Side-chain swaps in a nanobody against a Sphingopyxis HotDog domain

A protein surface that mixes charged loops with exposed hydrophobic side chains poses a problem of balance: a binder must cover the nonpolar groups without stripping water from charges that it leaves unpaired. The site studied here was of this kind. It belonged to an acyl-CoA thioesterase-like N-terminal HotDog domain-containing protein from an unclassified Sphingopyxis, and the binder was a nanobody of 115 residues. Every structure and outcome below reflects a computed view of the interface, not a laboratory measurement.

Target sequence, possibly a single domain of the protein: MNKPFPTGDILAHSPFAAFLGVEMDESDGAHLYRLVERERLVGNVQLPALHGGAIAAFLELCCAAELARVAGLHTPPRPISINLQYIASAGPVPTFSKPQVRRIGRRVAVVHGEAWQLGPDKPICAAQCEFRI

Starting nanobody: QVQLVESGGALVQPGGSLRLSCAASGFTSKIKLMRWYRQAPGKEREWVAGMQSPGDWTSYEDSVKGRFTISRDDARNTVYLQMNSLKPEDTAVYYCNVWVNRDYWGQGTQVTVSS

In silico complex, binder last:
Amino acid sequence: MNKPFPTGDILAHSPFAAFLGVEMDESDGAHLYRLVERERLVGNVQLPALHGGAIAAFLELCCAAELARVAGLHTPPRPISINLQYIASAGPVPTFSKPQVRRIGRRVAVVHGEAWQLGPDKPICAAQCEFRI
Amino acid sequence: QVQLVESGGALVQPGGSLRLSCAASGFTSKIKLMRWYRQAPGKEREWVAGMQSPGDWTSYEDSVKGRFTISRDDARNTVYLQMNSLKPEDTAVYYCNVWVNRDYWGQGTQVTVSS
């Protein structure tokens, strides 16, 4: 019996996801996305704004991956728009998200993602993403 | 058989100190977060302090920064909240919380700060 691919192939076929260190944990039936903090992001340790950019990229990527999983997409959805709200400072530790597909229309889907380091009730960044499907 | 057991709650005078403990047992999956929450009468439960596991990274609610310290003892599988310079507004039931892929809660321990 063939098992489904929970994230489709988006994370497995994304050099950008591999570069960032984005993983999906299916343990205990959860679909928990994780941004593993990598010490060697291209040799520039003097770039504090990178945390914000990395979190934004993480949220877009995990929202796309979750949409692909939920909607059974065979190709990566294309982003139309991303609205970000930075809520709190990020620490130098792994970041998590459990995106929620809000709406799947005929040509457009809406996904909400929140990043957090201390639990879903303490988000550090939120994104509302629109994708072409 | 996951269990979280808090202890150390007491009645103390303003300016006093307490140390809360939370003994964790029965977890088979890796614990990701260890947290303390509190709930004062008639109010919503609020986050107080947290730390990621593994590692020593911690964060605190603004009103307790500099007064409260979260820590852990891996050998005893126990999480602590050291509370100094206690104020009447710190009066609450304090709950231990562990997050693996969902929340696990203790039953709480009462802290009362009153002269």

Residues are numbered sequentially along each chain, not by an antibody scheme, and belong to the binder unless assigned to the target. In the starting model, L33, R35, Y37 and W47 gathered around the target loop running from Q117 to K122. In CDR2, Q52 and W57 reached the target's G91 to P94 stretch, while K32 in CDR1 and W99 in CDR3 together covered target L32, F96 and W116. S29 and N101 hydrogen-bonded to target D28. A script chose the swaps, and each candidate was compared with the reference, the best design up to that point, which at first was the starting nanobody.

The first candidate carried R102K, at a CDR3 position where arginine had no lasting contact with the target. As a result of the swap, predicted affinity held, and the reference was kept. Lysine found no steady partner either, although N101 gained a hydrogen bond to the backbone of target D28. Exchanging one unengaged positive side chain for another probably changed little.

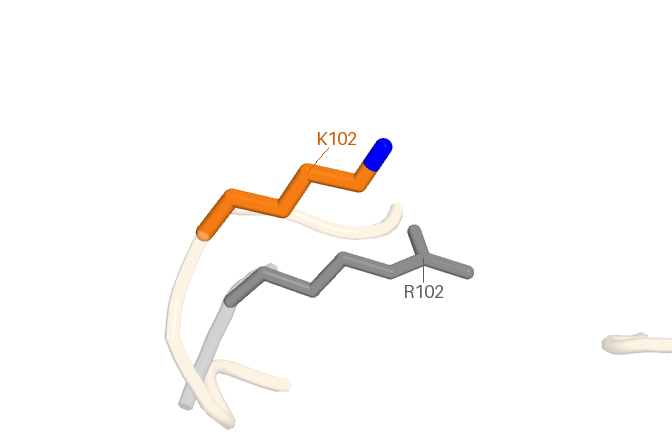
R102K is shown with the old side chain gray and the new one orange; target residues, blue in close-ups, are too distant to be drawn here. These views use one predicted model apiece and draw its polar contacts as dashes; only those that persist from model to model count as bonds in the text.

R35F replaced a CDR1 arginine that formed a salt bridge with target D121 and a hydrogen bond to the backbone of target L118. The predicted effect on binding, judged against the reference, was a large reduction. The nanobody could no longer be placed reliably. The lost polar bonds, the bulk of a rigid ring, or both might have been responsible.

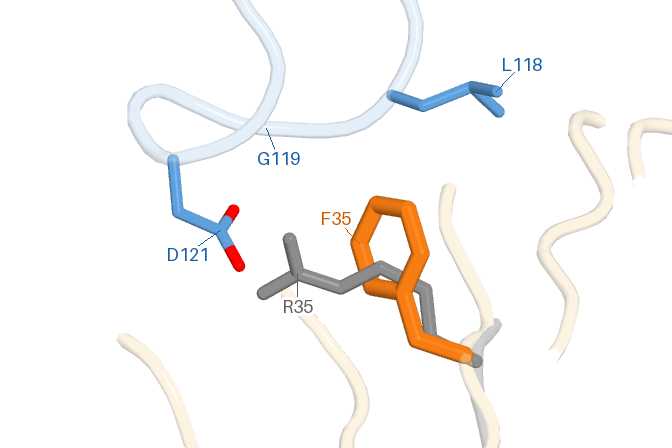
R35F is laid onto the earlier pose beside target L118, G119 and D121.

The next candidate combined S29I, G50A and N101D. S29 and N101 had hydrogen-bonded to target D28, N101 also lay against target A30, and G50 grazed target L118. With these swaps introduced, modelled affinity fell sharply, and no dependable binding geometry emerged. An aspartate facing target D28 could have been repelled, but its contribution was not separable from those of the other swaps.

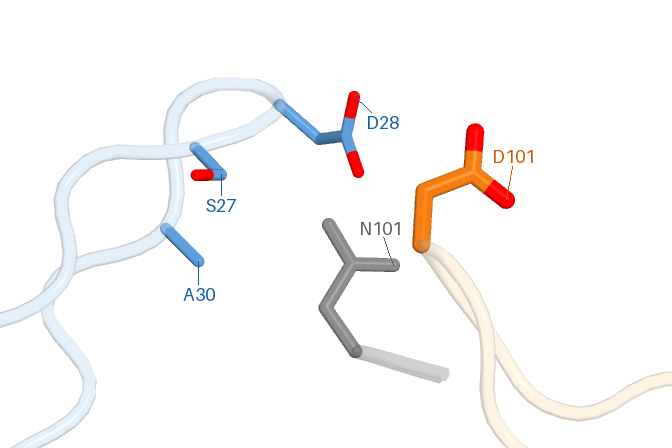
N101D is laid onto the earlier pose near target S27, D28 and A30.

M51V, Q52L and W57G changed CDR2 together. M51 had only brushed target L118, whereas Q52 touched target V93 and hydrogen-bonded to the backbone of target P94 and Q117. W57 covered target G91, P92, V93, Q117 and L118. As a result of the swaps, predicted affinity decreased greatly, leaving the arrangement of the complex uncertain. Leucine cannot make glutamine's side-chain hydrogen bonds and glycine offers none of tryptophan's surface, so either loss was a plausible cause.

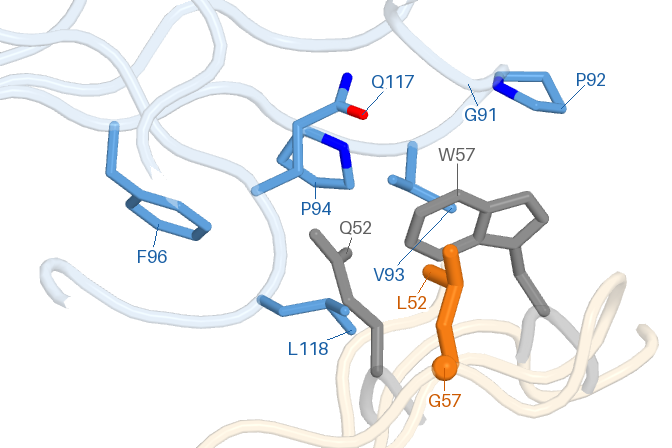
Q52L and W57G appear with target G91, P92, V93, P94, F96, Q117 and L118.

Another candidate brought together L33N, G50W and N101H. L33 had rested on target L118, G50 lay at the edge of the same residue, and N101 contacted target D28 and A30. The computed effect on binding was a severe reduction, with no trustworthy placement of the binder. A polar amide and a bulky ring may both have suited the target leucine poorly, although no single swap could be blamed.

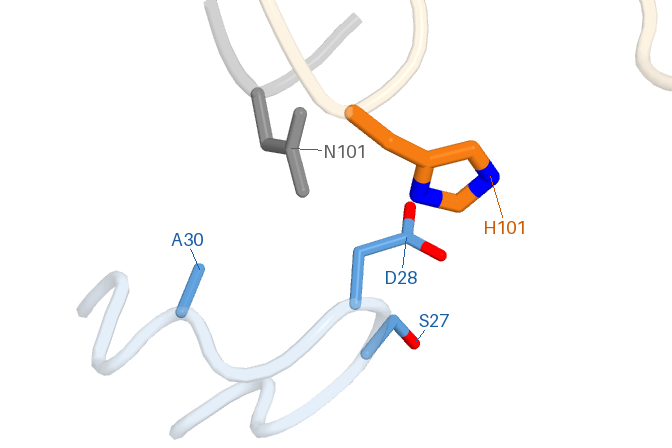
N101H is superimposed on the earlier pose with target S27, D28 and A30.

G50S altered only the CDR2 glycine that grazed target L118. With serine introduced, predicted affinity fell steeply, and the model gave no reliable complex. So faint an original contact did not explain the loss. The position may have lacked room for even a small side chain, or depended on glycine's backbone freedom.

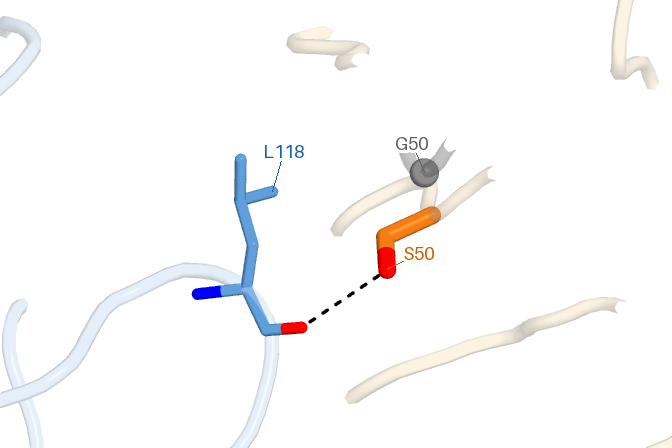
G50S is shown beside target L118.

R35Q put a neutral amide in place of the arginine that bonded to target D121 and the backbone of target L118. As a result, expected affinity decreased greatly, and the binding geometry was unresolved. Glutamine, shorter and uncharged, might have brought a polar group into the interface without reaching partners for it.

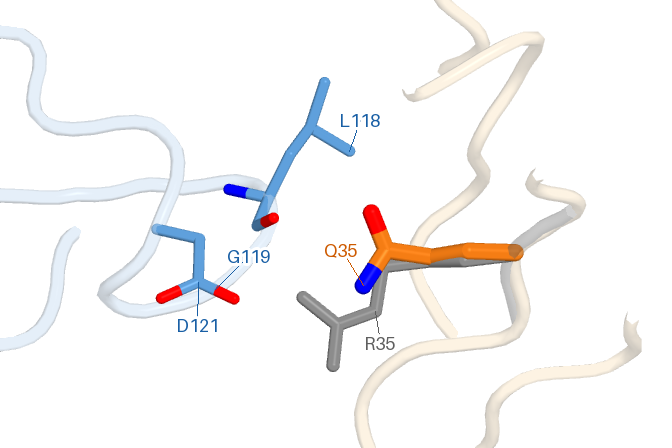
R35Q is shown with target L118, G119 and D121.

M51F exchanged a CDR2 methionine that made only marginal contact with target L118. Its predicted effect on binding, relative to the reference, was a large reduction. No convincing pose remained, and the contacts offered no explanation. One possibility was that the rigid ring disturbed the nanobody's own packing beneath CDR2.

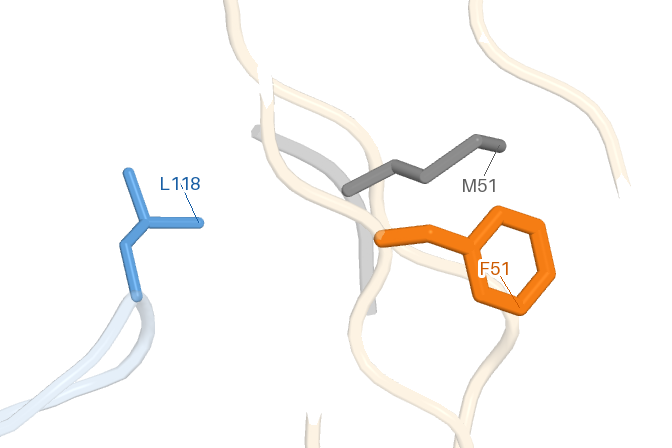
M51F appears next to target L118.

L33I replaced the CDR1 leucine resting on target L118 with its isomer. With this swap introduced, predicted affinity rose, and the candidate became the reference. I33 kept the contact with target L118 and also reached target F96. Elsewhere, I31 met target P94 and F96, and W57 met target A90. S29 lost its bond to target D28, and K32 lost both its salt bridge to target D25 and its contact with target L32. Branching closer to the backbone apparently improved the hydrophobic fit enough to outweigh these losses.

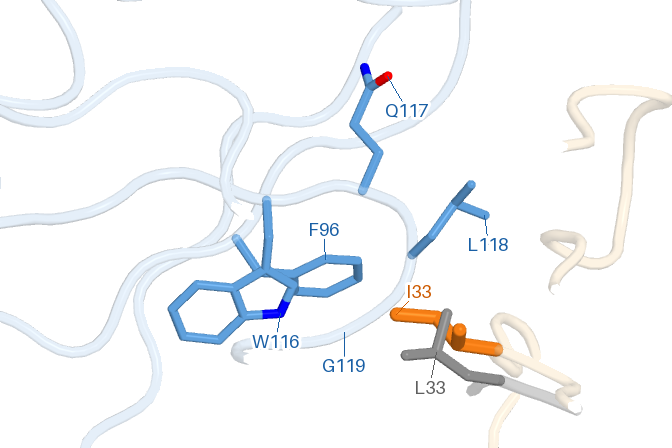
L33I is shown among target F96, W116, Q117, L118 and G119.

S59N, N101I and R102K were then made on the I33 background. There, S59 skimmed target L118, N101 hydrogen-bonded to target D25, and R102 had no stable partner. Following these swaps, modelled affinity held, and none was carried forward. N59 and K102 were as loosely engaged as their predecessors, I101 lay against target S27 and A30, and W57 gained contact with target P92. New packing may have offset the lost hydrogen bond.

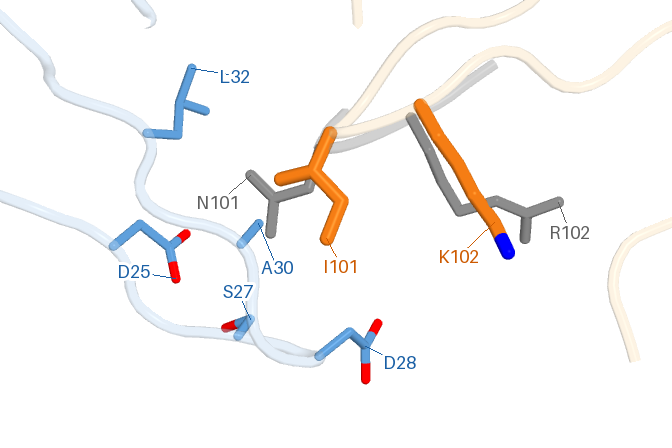
N101I and R102K appear with target D25, S27, D28, A30 and L32.

W57E replaced a tryptophan that, in this reference, spread over target S89, A90, G91, V93 and L118 and hydrogen-bonded to target Q117. The computed effect on binding was a reduction. The nanobody adopted a different pose, in which E57 touched target L118 and K122 and formed a salt bridge with the latter. That ion pair seemed insufficient to compensate for a broad aromatic surface.

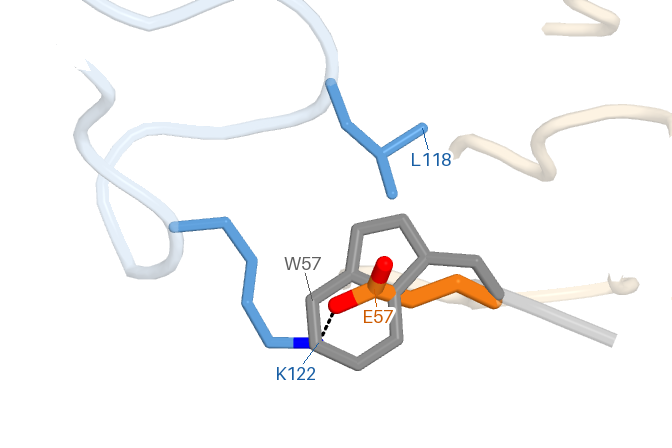
W57E is shown near target L118 and K122, with the old binder laid onto the new pose.

G50N placed an amide side chain where glycine had lightly touched target L118. With asparagine introduced, predicted affinity fell far below that of the reference, and the binder had no well-defined position. Together with G50S, this suggested a constraint of space or backbone shape that the target contacts alone did not reveal.

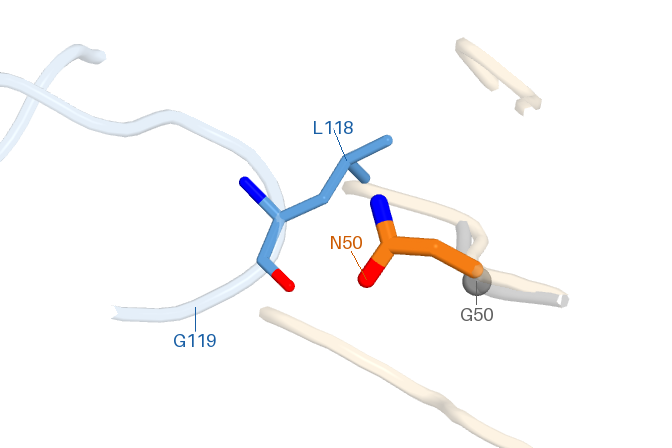
G50N is laid onto the earlier pose beside target L118 and G119.

R35I exchanged the arginine that still bonded to target D121 and the backbone of target L118. As a result of the swap, predicted affinity increased, and the design with I33 and I35 became the reference. I35 itself only brushed target L118 and G119. However, K32 regained its salt bridge with target D25 and met target F96, and I33 reached target W116, while I31 left target P94 and F96 and W57 left target A90. The arginine's bonds were therefore dispensable in this setting. A compact nonpolar residue may have let its neighbours settle in a way that phenylalanine and glutamine did not, although those were tested before L33I.

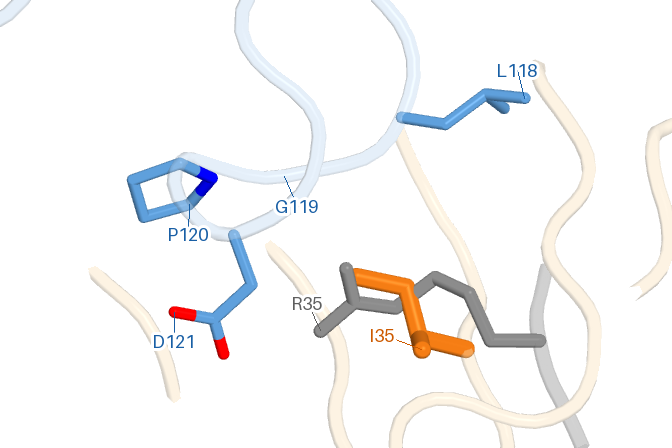
R35I is shown with target L118, G119, P120 and D121.

I33M, I35S and S59G came together in the next candidate. I33 had contacted target F96, W116 and L118, I35 grazed target L118 and G119, and S59 skimmed target L118. Judged against the reference, their predicted effect on binding was a reduction. M33 kept the isoleucine's partners and added target Q117, while S35 and G59 remained marginal to target L118. Q52 gained contact with target Q117, and W99 with target L32. Lost were the hydrogen bond from W47 to the backbone of target L118, the salt bridge from E61 to target K122, and the packing of N101 against target D25. A looser hold on the target loop might explain the result, but no swap was isolated.

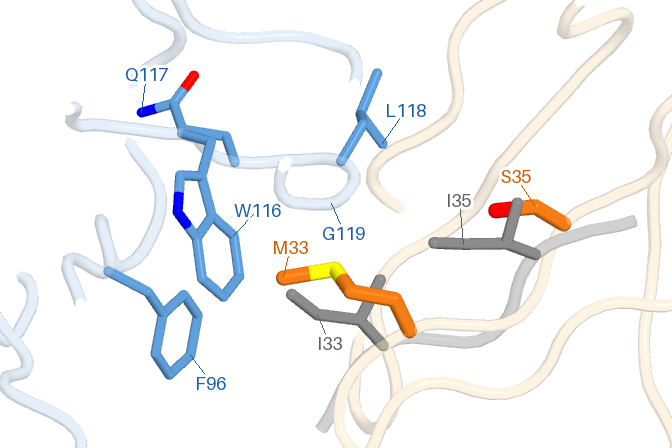
I33M and I35S appear with target F96, W116, Q117, L118 and G119.

W57E was made again, now on the reference containing I35, where tryptophan covered target G91, P92, V93, Q117 and L118. With glutamate introduced, modelled affinity fell sharply, and this time no credible alternative pose appeared. Both results were consistent with a largely nonpolar patch that suited a ring better than a carboxylate.

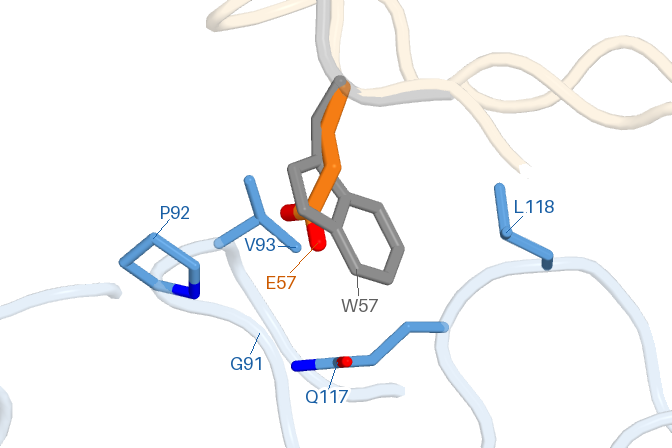
W57E is laid onto the earlier pose with target G91, P92, V93, Q117 and L118.

V100L lengthened a CDR3 side chain that just reached target L32. After the swap, expected affinity held, and the reference was unchanged. Leucine made the same glancing contact, so its extra carbon probably buried little additional surface.

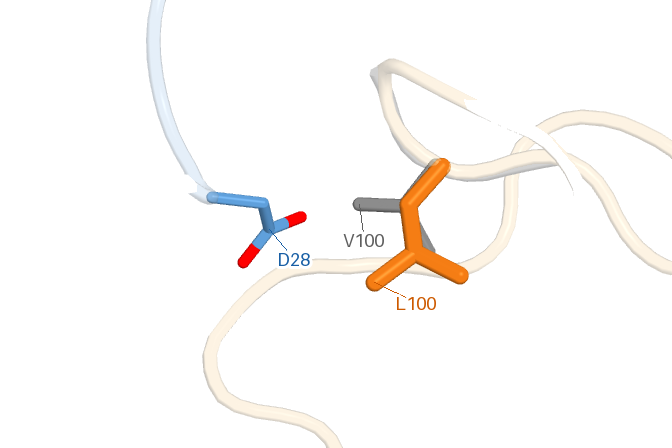
V100L is shown near target D28.

S59L replaced the small CDR2 serine at the margin of target L118. The predicted effect on binding was a large reduction. L59 pressed against target G91, V93 and L118, and the pose shifted. Q52 now met target F96, W57 met target P94 and W99 met target L32, but K32 left target F96 and Y37 lost both its hydrogen bond and its packing with target D121. The leucine may have acted as a wedge, creating hydrophobic contacts at the expense of more valuable interactions.

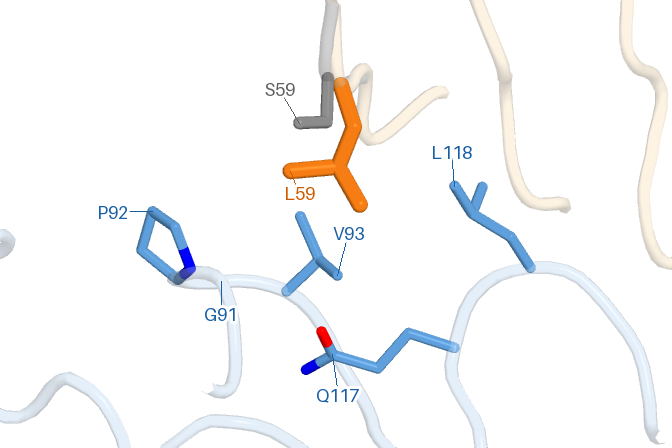
S59L appears with target G91, P92, V93, Q117 and L118, with the old binder laid onto the new pose.

A further candidate combined M51V, W57Y and N101T. M51 had grazed target L118, W57 covered target G91, P92, V93, Q117 and L118, and N101 hydrogen-bonded to target D25 and S27 while resting against the former. With these swaps introduced, predicted affinity rose, and all three were carried forward. V51 remained peripheral, and Y57 kept the tryptophan's partners except target Q117. T101 nestled against target D25, E26, D28, A30 and L32 and made a backbone hydrogen bond to target K98. Threonine's fit against the acidic loop was a plausible source of the gain, but the credit could not be divided among the swaps.

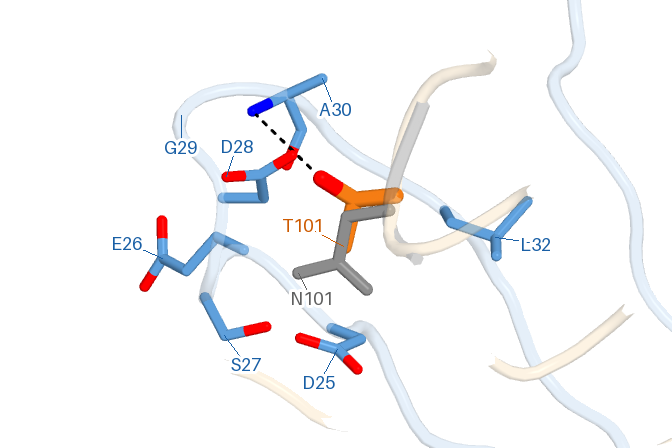
N101T is shown with target D25, E26, S27, D28, G29, A30 and L32.

This candidate was the best design overall, differing from the start by L33I, R35I, M51V, W57Y and N101T. Its interface was modelled with confidence, and it was predicted to bind far better than the starting nanobody.

Final nanobody: QVQLVESGGALVQPGGSLRLSCAASGFTSKIKIMIWYRQAPGKEREWVAGVQSPGDYTSYEDSVKGRFTISRDDARNTVYLQMNSLKPEDTAVYYCNVWVTRDYWGQGTQVTVSS

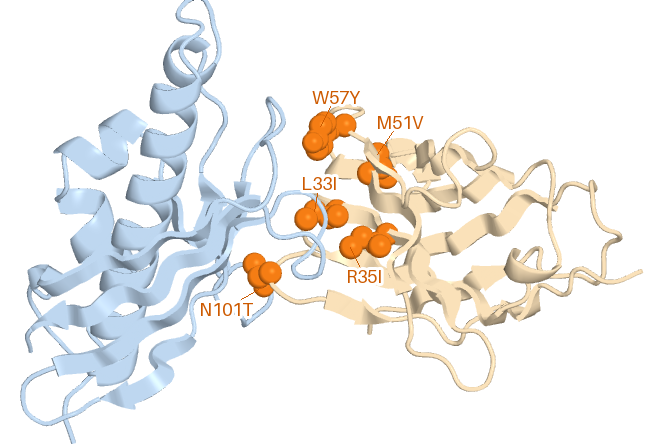
The whole final complex is shown with the target pale blue, the binder pale orange and the side chains that differ from the start as orange spheres.

Taken together, the predictions favored a binder that surrounded target L118 with closely fitted nonpolar groups. Isoleucine at position 33 linked that residue to target F96 and W116, W47 flanked it, and an aromatic ring at position 57, tryptophan or tyrosine, extended the cover across target G91 to V93. W99 added contact with target K98, W116 and P120. Polar pairings lay around this core: K32 with target D25, Y37 with target D121, E61 with target K122, Y104 with target D28, and Q52 with the backbone of target P94 and Q117. The roles of these polar residues, and of W47 and W99, were inferred from contacts, since none was swapped alone.

At position 35, the predictions favored isoleucine alongside I33, whereas phenylalanine and glutamine fared very poorly alongside L33. At position 101, they favored a small, neutral threonine against the acidic loop, at least in company with V51 and Y57. Positions 100 and 102 tolerated conservative swaps. The predictions argued against replacing G50, placing phenylalanine at 51, putting an acid at 57, or enlarging 59 to leucine. Positions 50, 51 and 59 scarcely met the target, yet the favored designs kept them free of added bulk.